Student: The target is a bacterial protein of the quercetin dioxygenase-like cupin family, with this sequence: MTTISSIPRIMVAAMGALCILQAAPAASQVKHGVIPHAPLLKTLLPGTANVEVAVYETEYAPGAINPRHLHPAAVTFYVVSGTGVWQEEGKPAVTLRAGDSLYVPAGTIHSHWNPSATKPLRFLEFIVAEKGKGRSIPDPIKK

The starting binder is a 74-residue minibinder: DAEALEFAKSIVSVFGTVWSEKEEKEALKKLLEMLKKGVPRQVFIKALTKAMQQGGKVSVNEFLQMIEDEAKKQ

Where do they meet?

Tutor: All structures and outcomes here are computed, and none is measured. The site spans several strands of the target and nearby loops. In the binder's first helix, Phe7, Ser10 and Ile11 rest on the target's Ile65, and Val14 on its Ser111 and Trp113. The binder's third helix, from Gln42 to Gln53, runs across target residues including Pro115, Trp113, Val85 and Thr95. Binder Glu24 forms a salt bridge with the target's Lys142. Each mutant is compared with the reference, the best design so far.

Student: What happens with phenylalanine in place of Gly55, a binder loop residue that only grazes the target's Pro92?

Tutor: The mutant is predicted to bind more weakly. The ring does settle against Pro92, but binder Ile11 loses the target's Ile65, and binder Gln53 its hydrogen bond to the target's Thr95. The added bulk may shift the binder at the expense of existing contacts.

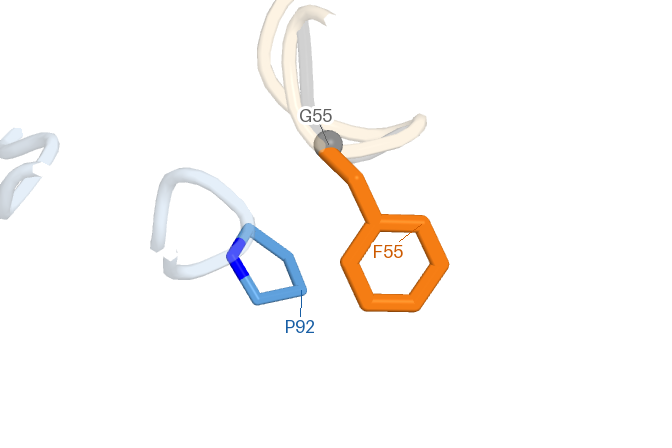
Phenylalanine in place of Gly55 near the target's Pro92, with the old binder laid onto the new pose; in close-ups the old side chain is gray, the new one orange and target residues blue. Dashes in these pictures mark polar contacts in a single prediction; a bond that most other predictions lack is treated as absent in the text.

Student: And glycine in place of Trp19? That loop residue hardly reaches the target's Lys142.

Tutor: The modelled interaction gets much weaker, and no reliable pose emerges. So slight a contact cannot explain that. The tryptophan may support the binder's own fold, which a flexible glycine would loosen.

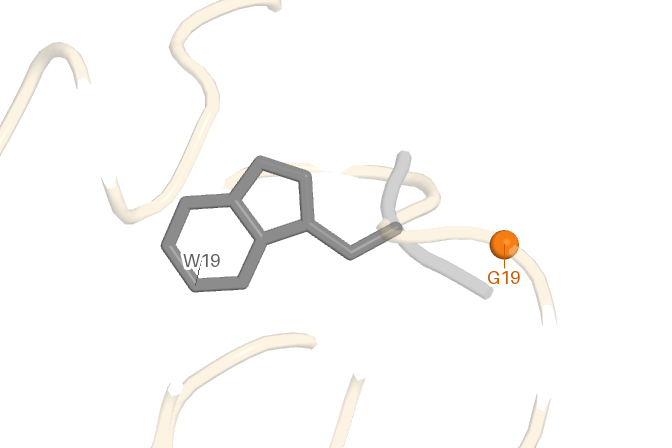
Glycine in place of Trp19, laid onto the earlier design's pose, with no target residue near enough to draw.

Student: Suppose we put isoleucine in place of Val39, in a loop, and glutamine in place of Arg41, in the third helix. Neither original residue keeps any contact with the target.

Tutor: The pair ranks higher, and this mutant becomes the reference. The new residues also stay clear of the target, so contacts don't explain the gain. The binder's internal packing or charge could matter, but neither replacement can be credited alone.

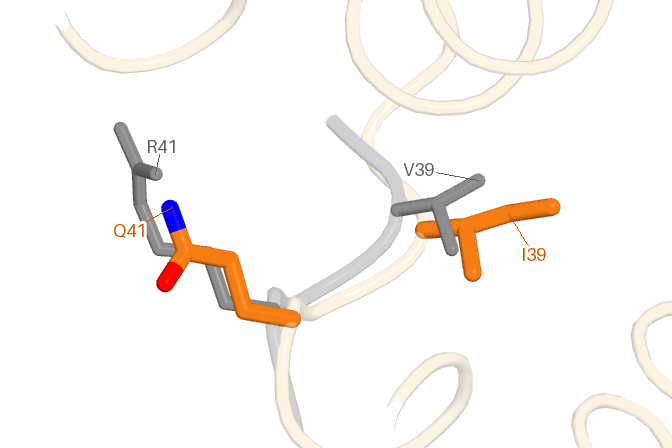
Isoleucine in place of Val39 and glutamine in place of Arg41, with no target residue in drawing range.

Student: What about tryptophan in place of Gly55, still just brushing the target's Pro92?

Tutor: It is predicted to be deleterious. The indole lies against the target's Gly90, Lys91 and Pro92, while binder Thr49 comes off the target's Val85. Both aromatics gain contact here and lose it elsewhere, which suggests that this loop needs glycine's small size or backbone freedom.

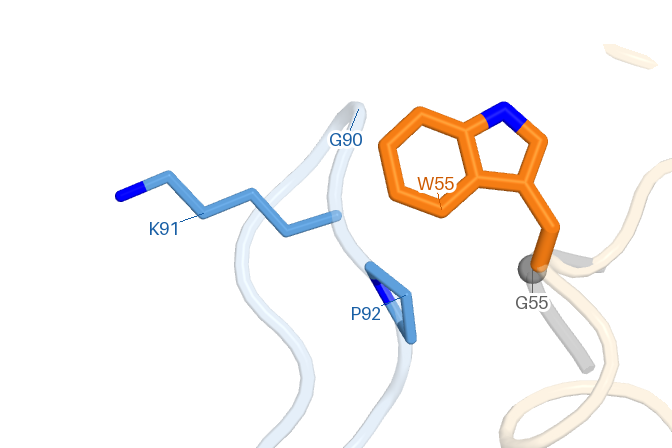
Tryptophan in place of Gly55 beside the target's Gly90, Lys91 and Pro92.

Student: In the first helix, Ser13 lightly touches the target's Pro67 and Arg68. How does asparagine in place of Ser13 fare?

Tutor: This mutant is predicted to bind more tightly and takes over as the reference. Asn13 sits against both residues and hydrogen-bonds to the backbone of Arg68, although binder Val14 lets go of the target's Ser111. The longer amide probably reaches a backbone partner that serine cannot.

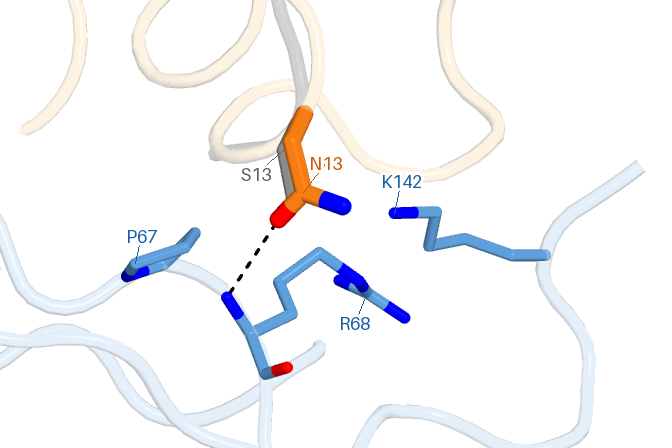
Asparagine in place of Ser13, with the target's Pro67, Arg68 and Lys142.

Student: A turn earlier, Ser10 rests on the target's Ile65. What does lysine in place of Ser10 do?

Tutor: The modelled interaction gets stronger, so Lys10 is carried forward. It lies along the target's Ile65 and Pro67 and hydrogen-bonds to the Ile65 backbone, and binder Ile11 regains its contact with Ile65. Lysine plausibly suits this spot because its hydrocarbon stem can cover nonpolar groups while its tip donates a hydrogen bond.

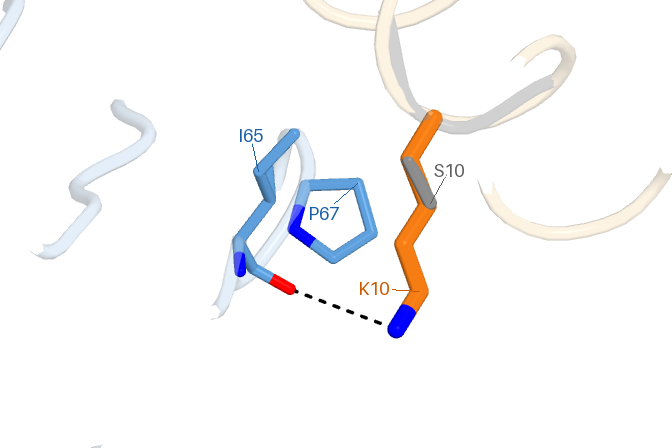
Lysine in place of Ser10, with the target's Ile65 and Pro67.

Student: Then take glycine in place of Lys10, the residue making that bond and those contacts.

Tutor: It ranks lower. Gly10 scarcely meets the target's Ile65, and a new contact between binder Glu3 and the target's His32 does not compensate. Losing the side chain's reach is the likely cause, and glycine also tends to destabilize helices.

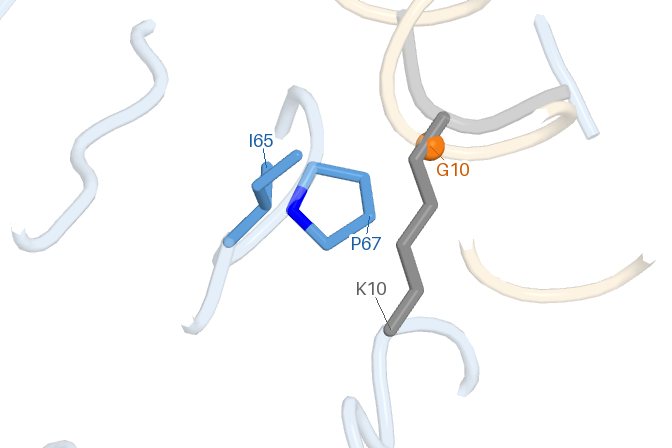
Glycine in place of Lys10, with the target's Ile65 and Pro67.

Student: Val14, also in the first helix, leans on the target's Trp113. How about tyrosine in place of Val14?

Tutor: The mutant is predicted to bind far worse. It has no trustworthy pose, so its contacts can't be read. The space beside Trp113 may simply be too tight for the ring.

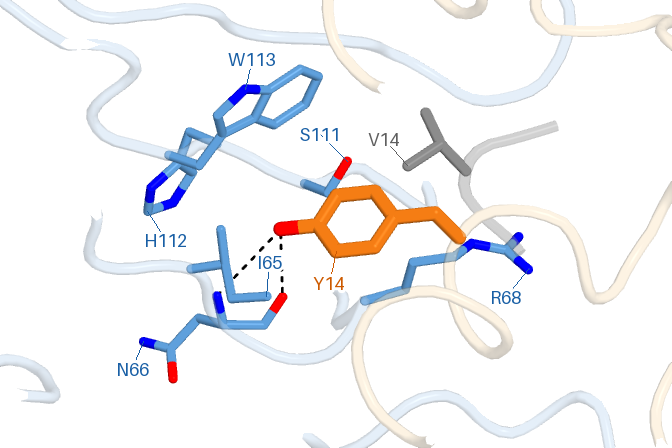
Tyrosine in place of Val14, among the target's Ile65, Asn66, Arg68, Ser111, His112 and Trp113.

Student: In the third helix, Gln42 touches the target's Ala117. What comes of leucine in place of Gln42?

Tutor: The modelled interaction weakens. Leucine keeps the Ala117 contact, but binder Lys10 loses its hydrogen bond to the target's Ile65. The local contacts offer little explanation, though a polar residue may be more comfortable at this edge of the site.

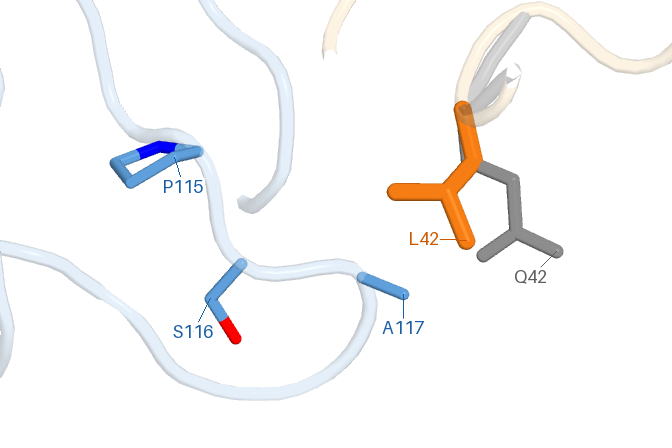
Leucine in place of Gln42 near the target's Pro115, Ser116 and Ala117, with the old binder laid onto the new pose.

Student: The loop residue Gly16 hydrogen-bonds through its backbone to the target's Lys142. What about aspartate in place of Gly16?

Tutor: That is predicted to be strongly deleterious. Asp16 forms salt bridges with the target's Arg68 and Lys142, and binder Val14 picks up the target's Pro67 and Ser111. However, the backbone hydrogen bond goes, and the new charge sits near the target's Asp139. Repulsion may contribute, or the loop may need a shape that only glycine adopts easily.

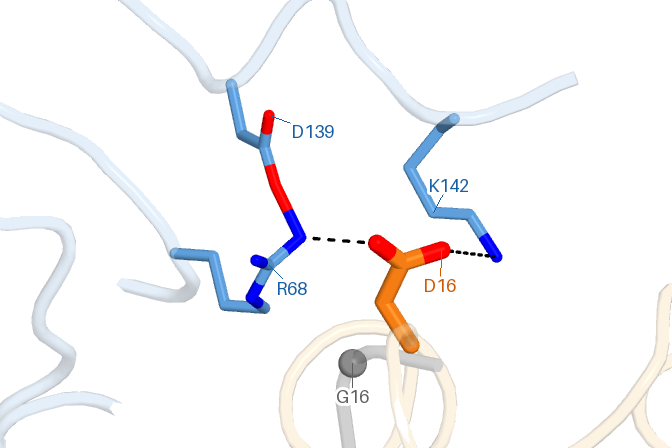
Aspartate in place of Gly16, with the target's Arg68, Asp139 and Lys142.

Student: Next door, Thr17 skims the target's Ile141 and Lys142. And with valine in place of Thr17?

Tutor: The replacement is predicted to be neutral, and the reference keeps threonine. Val17 rests on Lys142, binder Asn13 gains a hydrogen bond to the target's Asp139, and binder Val14 adds the target's Pro67 and Ser111. Meanwhile binder Lys10 loses its backbone bond and binder Gln53 leaves the target's Ala93. These changes seem to cancel.

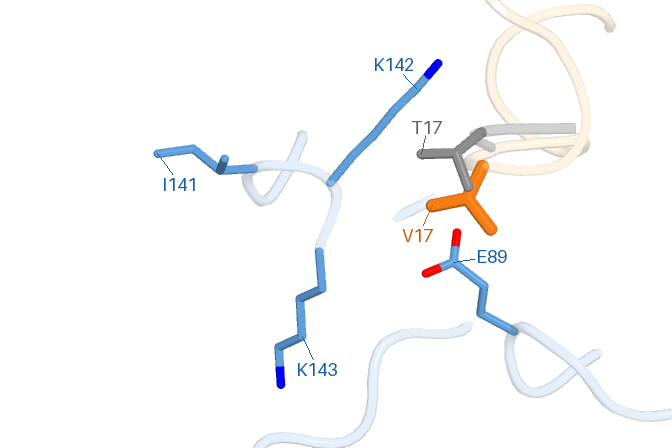
Valine in place of Thr17, with the target's Glu89, Ile141, Lys142 and Lys143.

Student: What about tryptophan in place of Gly16, given that glycine's backbone bond to the target's Lys142?

Tutor: It ranks far lower. Trp16 contacts the target's Arg68, Glu89, Ile109 and Lys142, and neighboring binder residues gain contacts too. Yet the backbone bond disappears again, and binder Lys10, Ile45 and Gln53 each give up an interaction. Since charged and uncharged side chains both fare badly, the shared problem is probably the loss of glycine itself.

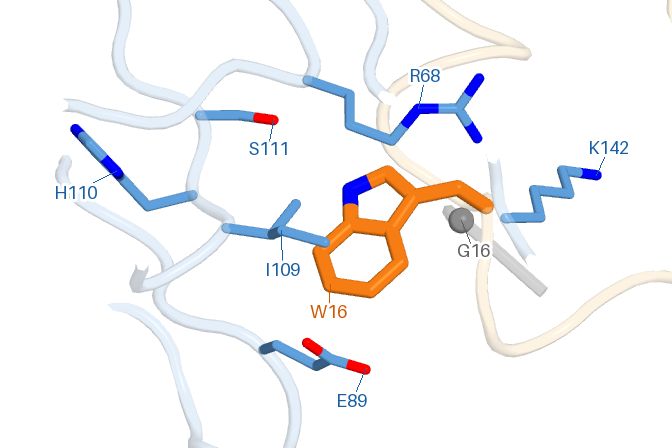
Tryptophan in place of Gly16, with the target's Arg68, Glu89, Ile109, His110, Ser111 and Lys142.

Student: In the third helix, Gln53 touches the target's Ala93 and hydrogen-bonds to its Thr95. How does histidine in place of Gln53 compare?

Tutor: It ranks about level, so glutamine stays. Histidine preserves both interactions, though binder Thr49 slips off the target's Val85. Its ring nitrogens can apparently stand in for the amide.

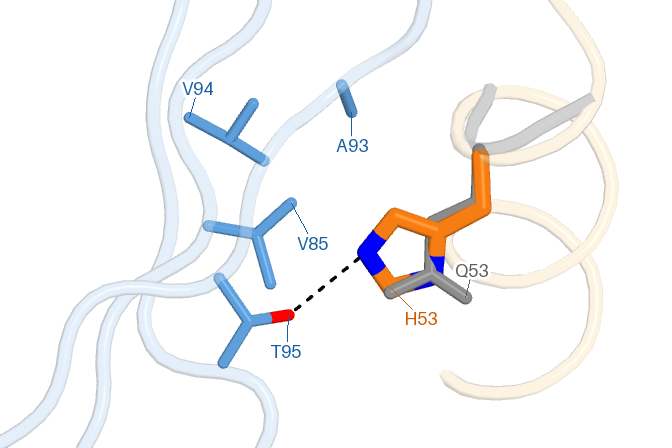
Histidine in place of Gln53, with the target's Val85, Ala93, Val94 and Thr95.

Student: And alanine in place of Glu3, early in the first helix and without a lasting target contact?

Tutor: Predicted binding is essentially unchanged, and the reference stands. Alanine makes no steady contact either, so this position probably contributes little.

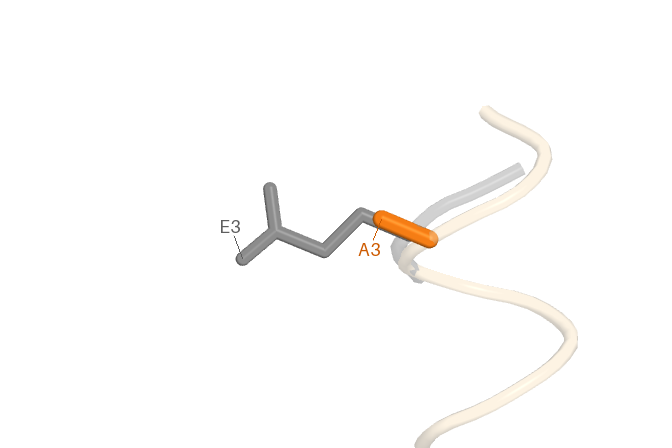
Alanine in place of Glu3, with no target residue close enough to show.

Student: What does alanine in place of Val14 do, where valine meets the target's Trp113?

Tutor: The mutant is predicted to bind worse. Ala14 loses Trp113 and only brushes the target's Arg68 and Gln87, while binder Ile11 comes away from the target's Ile65. Alanine seems to underfill a space that tyrosine overfills.

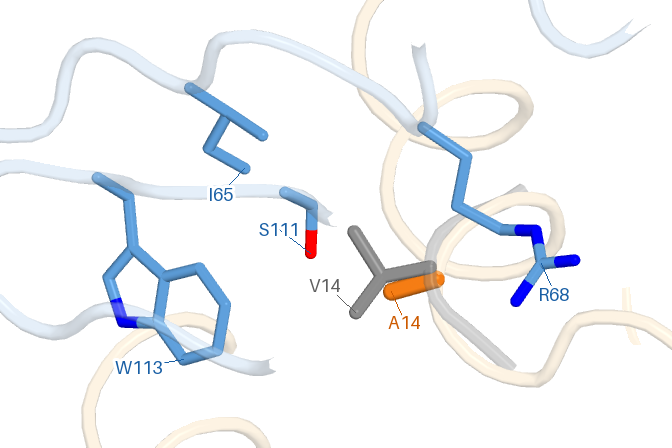
Alanine in place of Val14, with the target's Ile65, Arg68, Ser111 and Trp113.

Student: Consider phenylalanine in place of Asn13 together with glycine in place of Gln53. Asn13 touches the target's Pro67 and Arg68 and bonds to the Arg68 backbone, while Gln53 touches its Ala93 and bonds to Thr95.

Tutor: Together they weaken the modelled interaction. Phe13 keeps only Pro67, and Gly53 just grazes the target's Pro92 and Ala93. Binder Val14 gains contacts, but binder Lys10, Ile45 and Thr49 lose some. Removing the hydrogen bonds at both positions is a plausible cause, though the blame can't be divided.

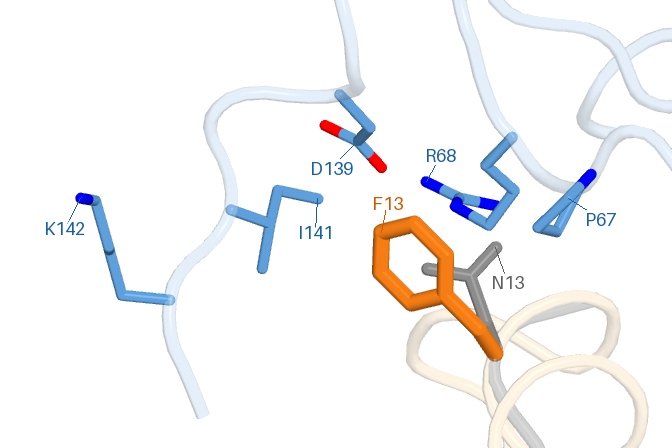
Phenylalanine in place of Asn13, from the double mutant, with the target's Pro67, Arg68, Asp139, Ile141 and Lys142.

Student: Which design is best overall?

Tutor: The one carrying Lys10, Asn13, Ile39 and Gln41, which ranks far higher than the start and has a confidently predicted interface. Its sequence is: DAEALEFAKKIVNVFGTVWSEKEEKEALKKLLEMLKKGIPQQVFIKALTKAMQQGGKVSVNEFLQMIEDEAKKQ

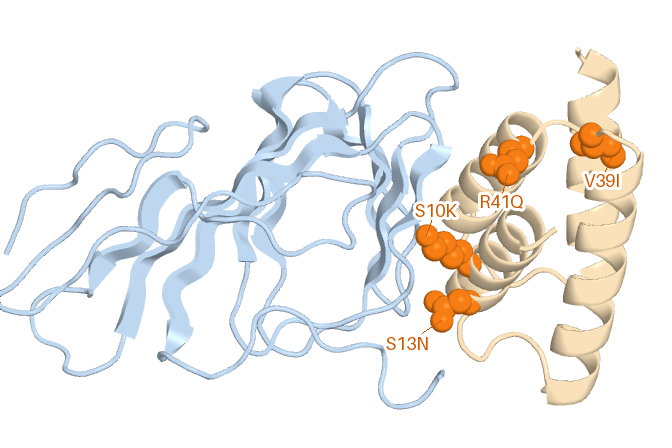
The final complex, with the target pale blue, the binder pale orange and side chains that differ from the start as orange spheres.

Student: So what does this target want from a binder?

Tutor: The predictions favor nonpolar cover for the target's Ile65 and Trp113, supplied by binder Phe7, Ile11, Val14, Ile45, Leu48 and Met52. Of these only Val14 is varied, and it appears to need a medium-sized side chain. Around that patch, they favor polar residues that reach the target's backbone: lysine at binder position 10 for Ile65, and asparagine at 13 for Arg68. Glutamine or histidine at 53 serves the target's Thr95, while binder Thr49 bonds to its Trp113 and binder Glu24 pairs with its Lys142.

They also favor keeping the binder's Gly16, Trp19, Gln42 and Gly55, along with the Ile39 and Gln41 pair. They disfavor aromatic bulk at 14, 16 and 55, aspartate at 16, and trimming the side chains at 10, 14 or 19. Extra contacts at a loop glycine are no help in these models when established ones are lost.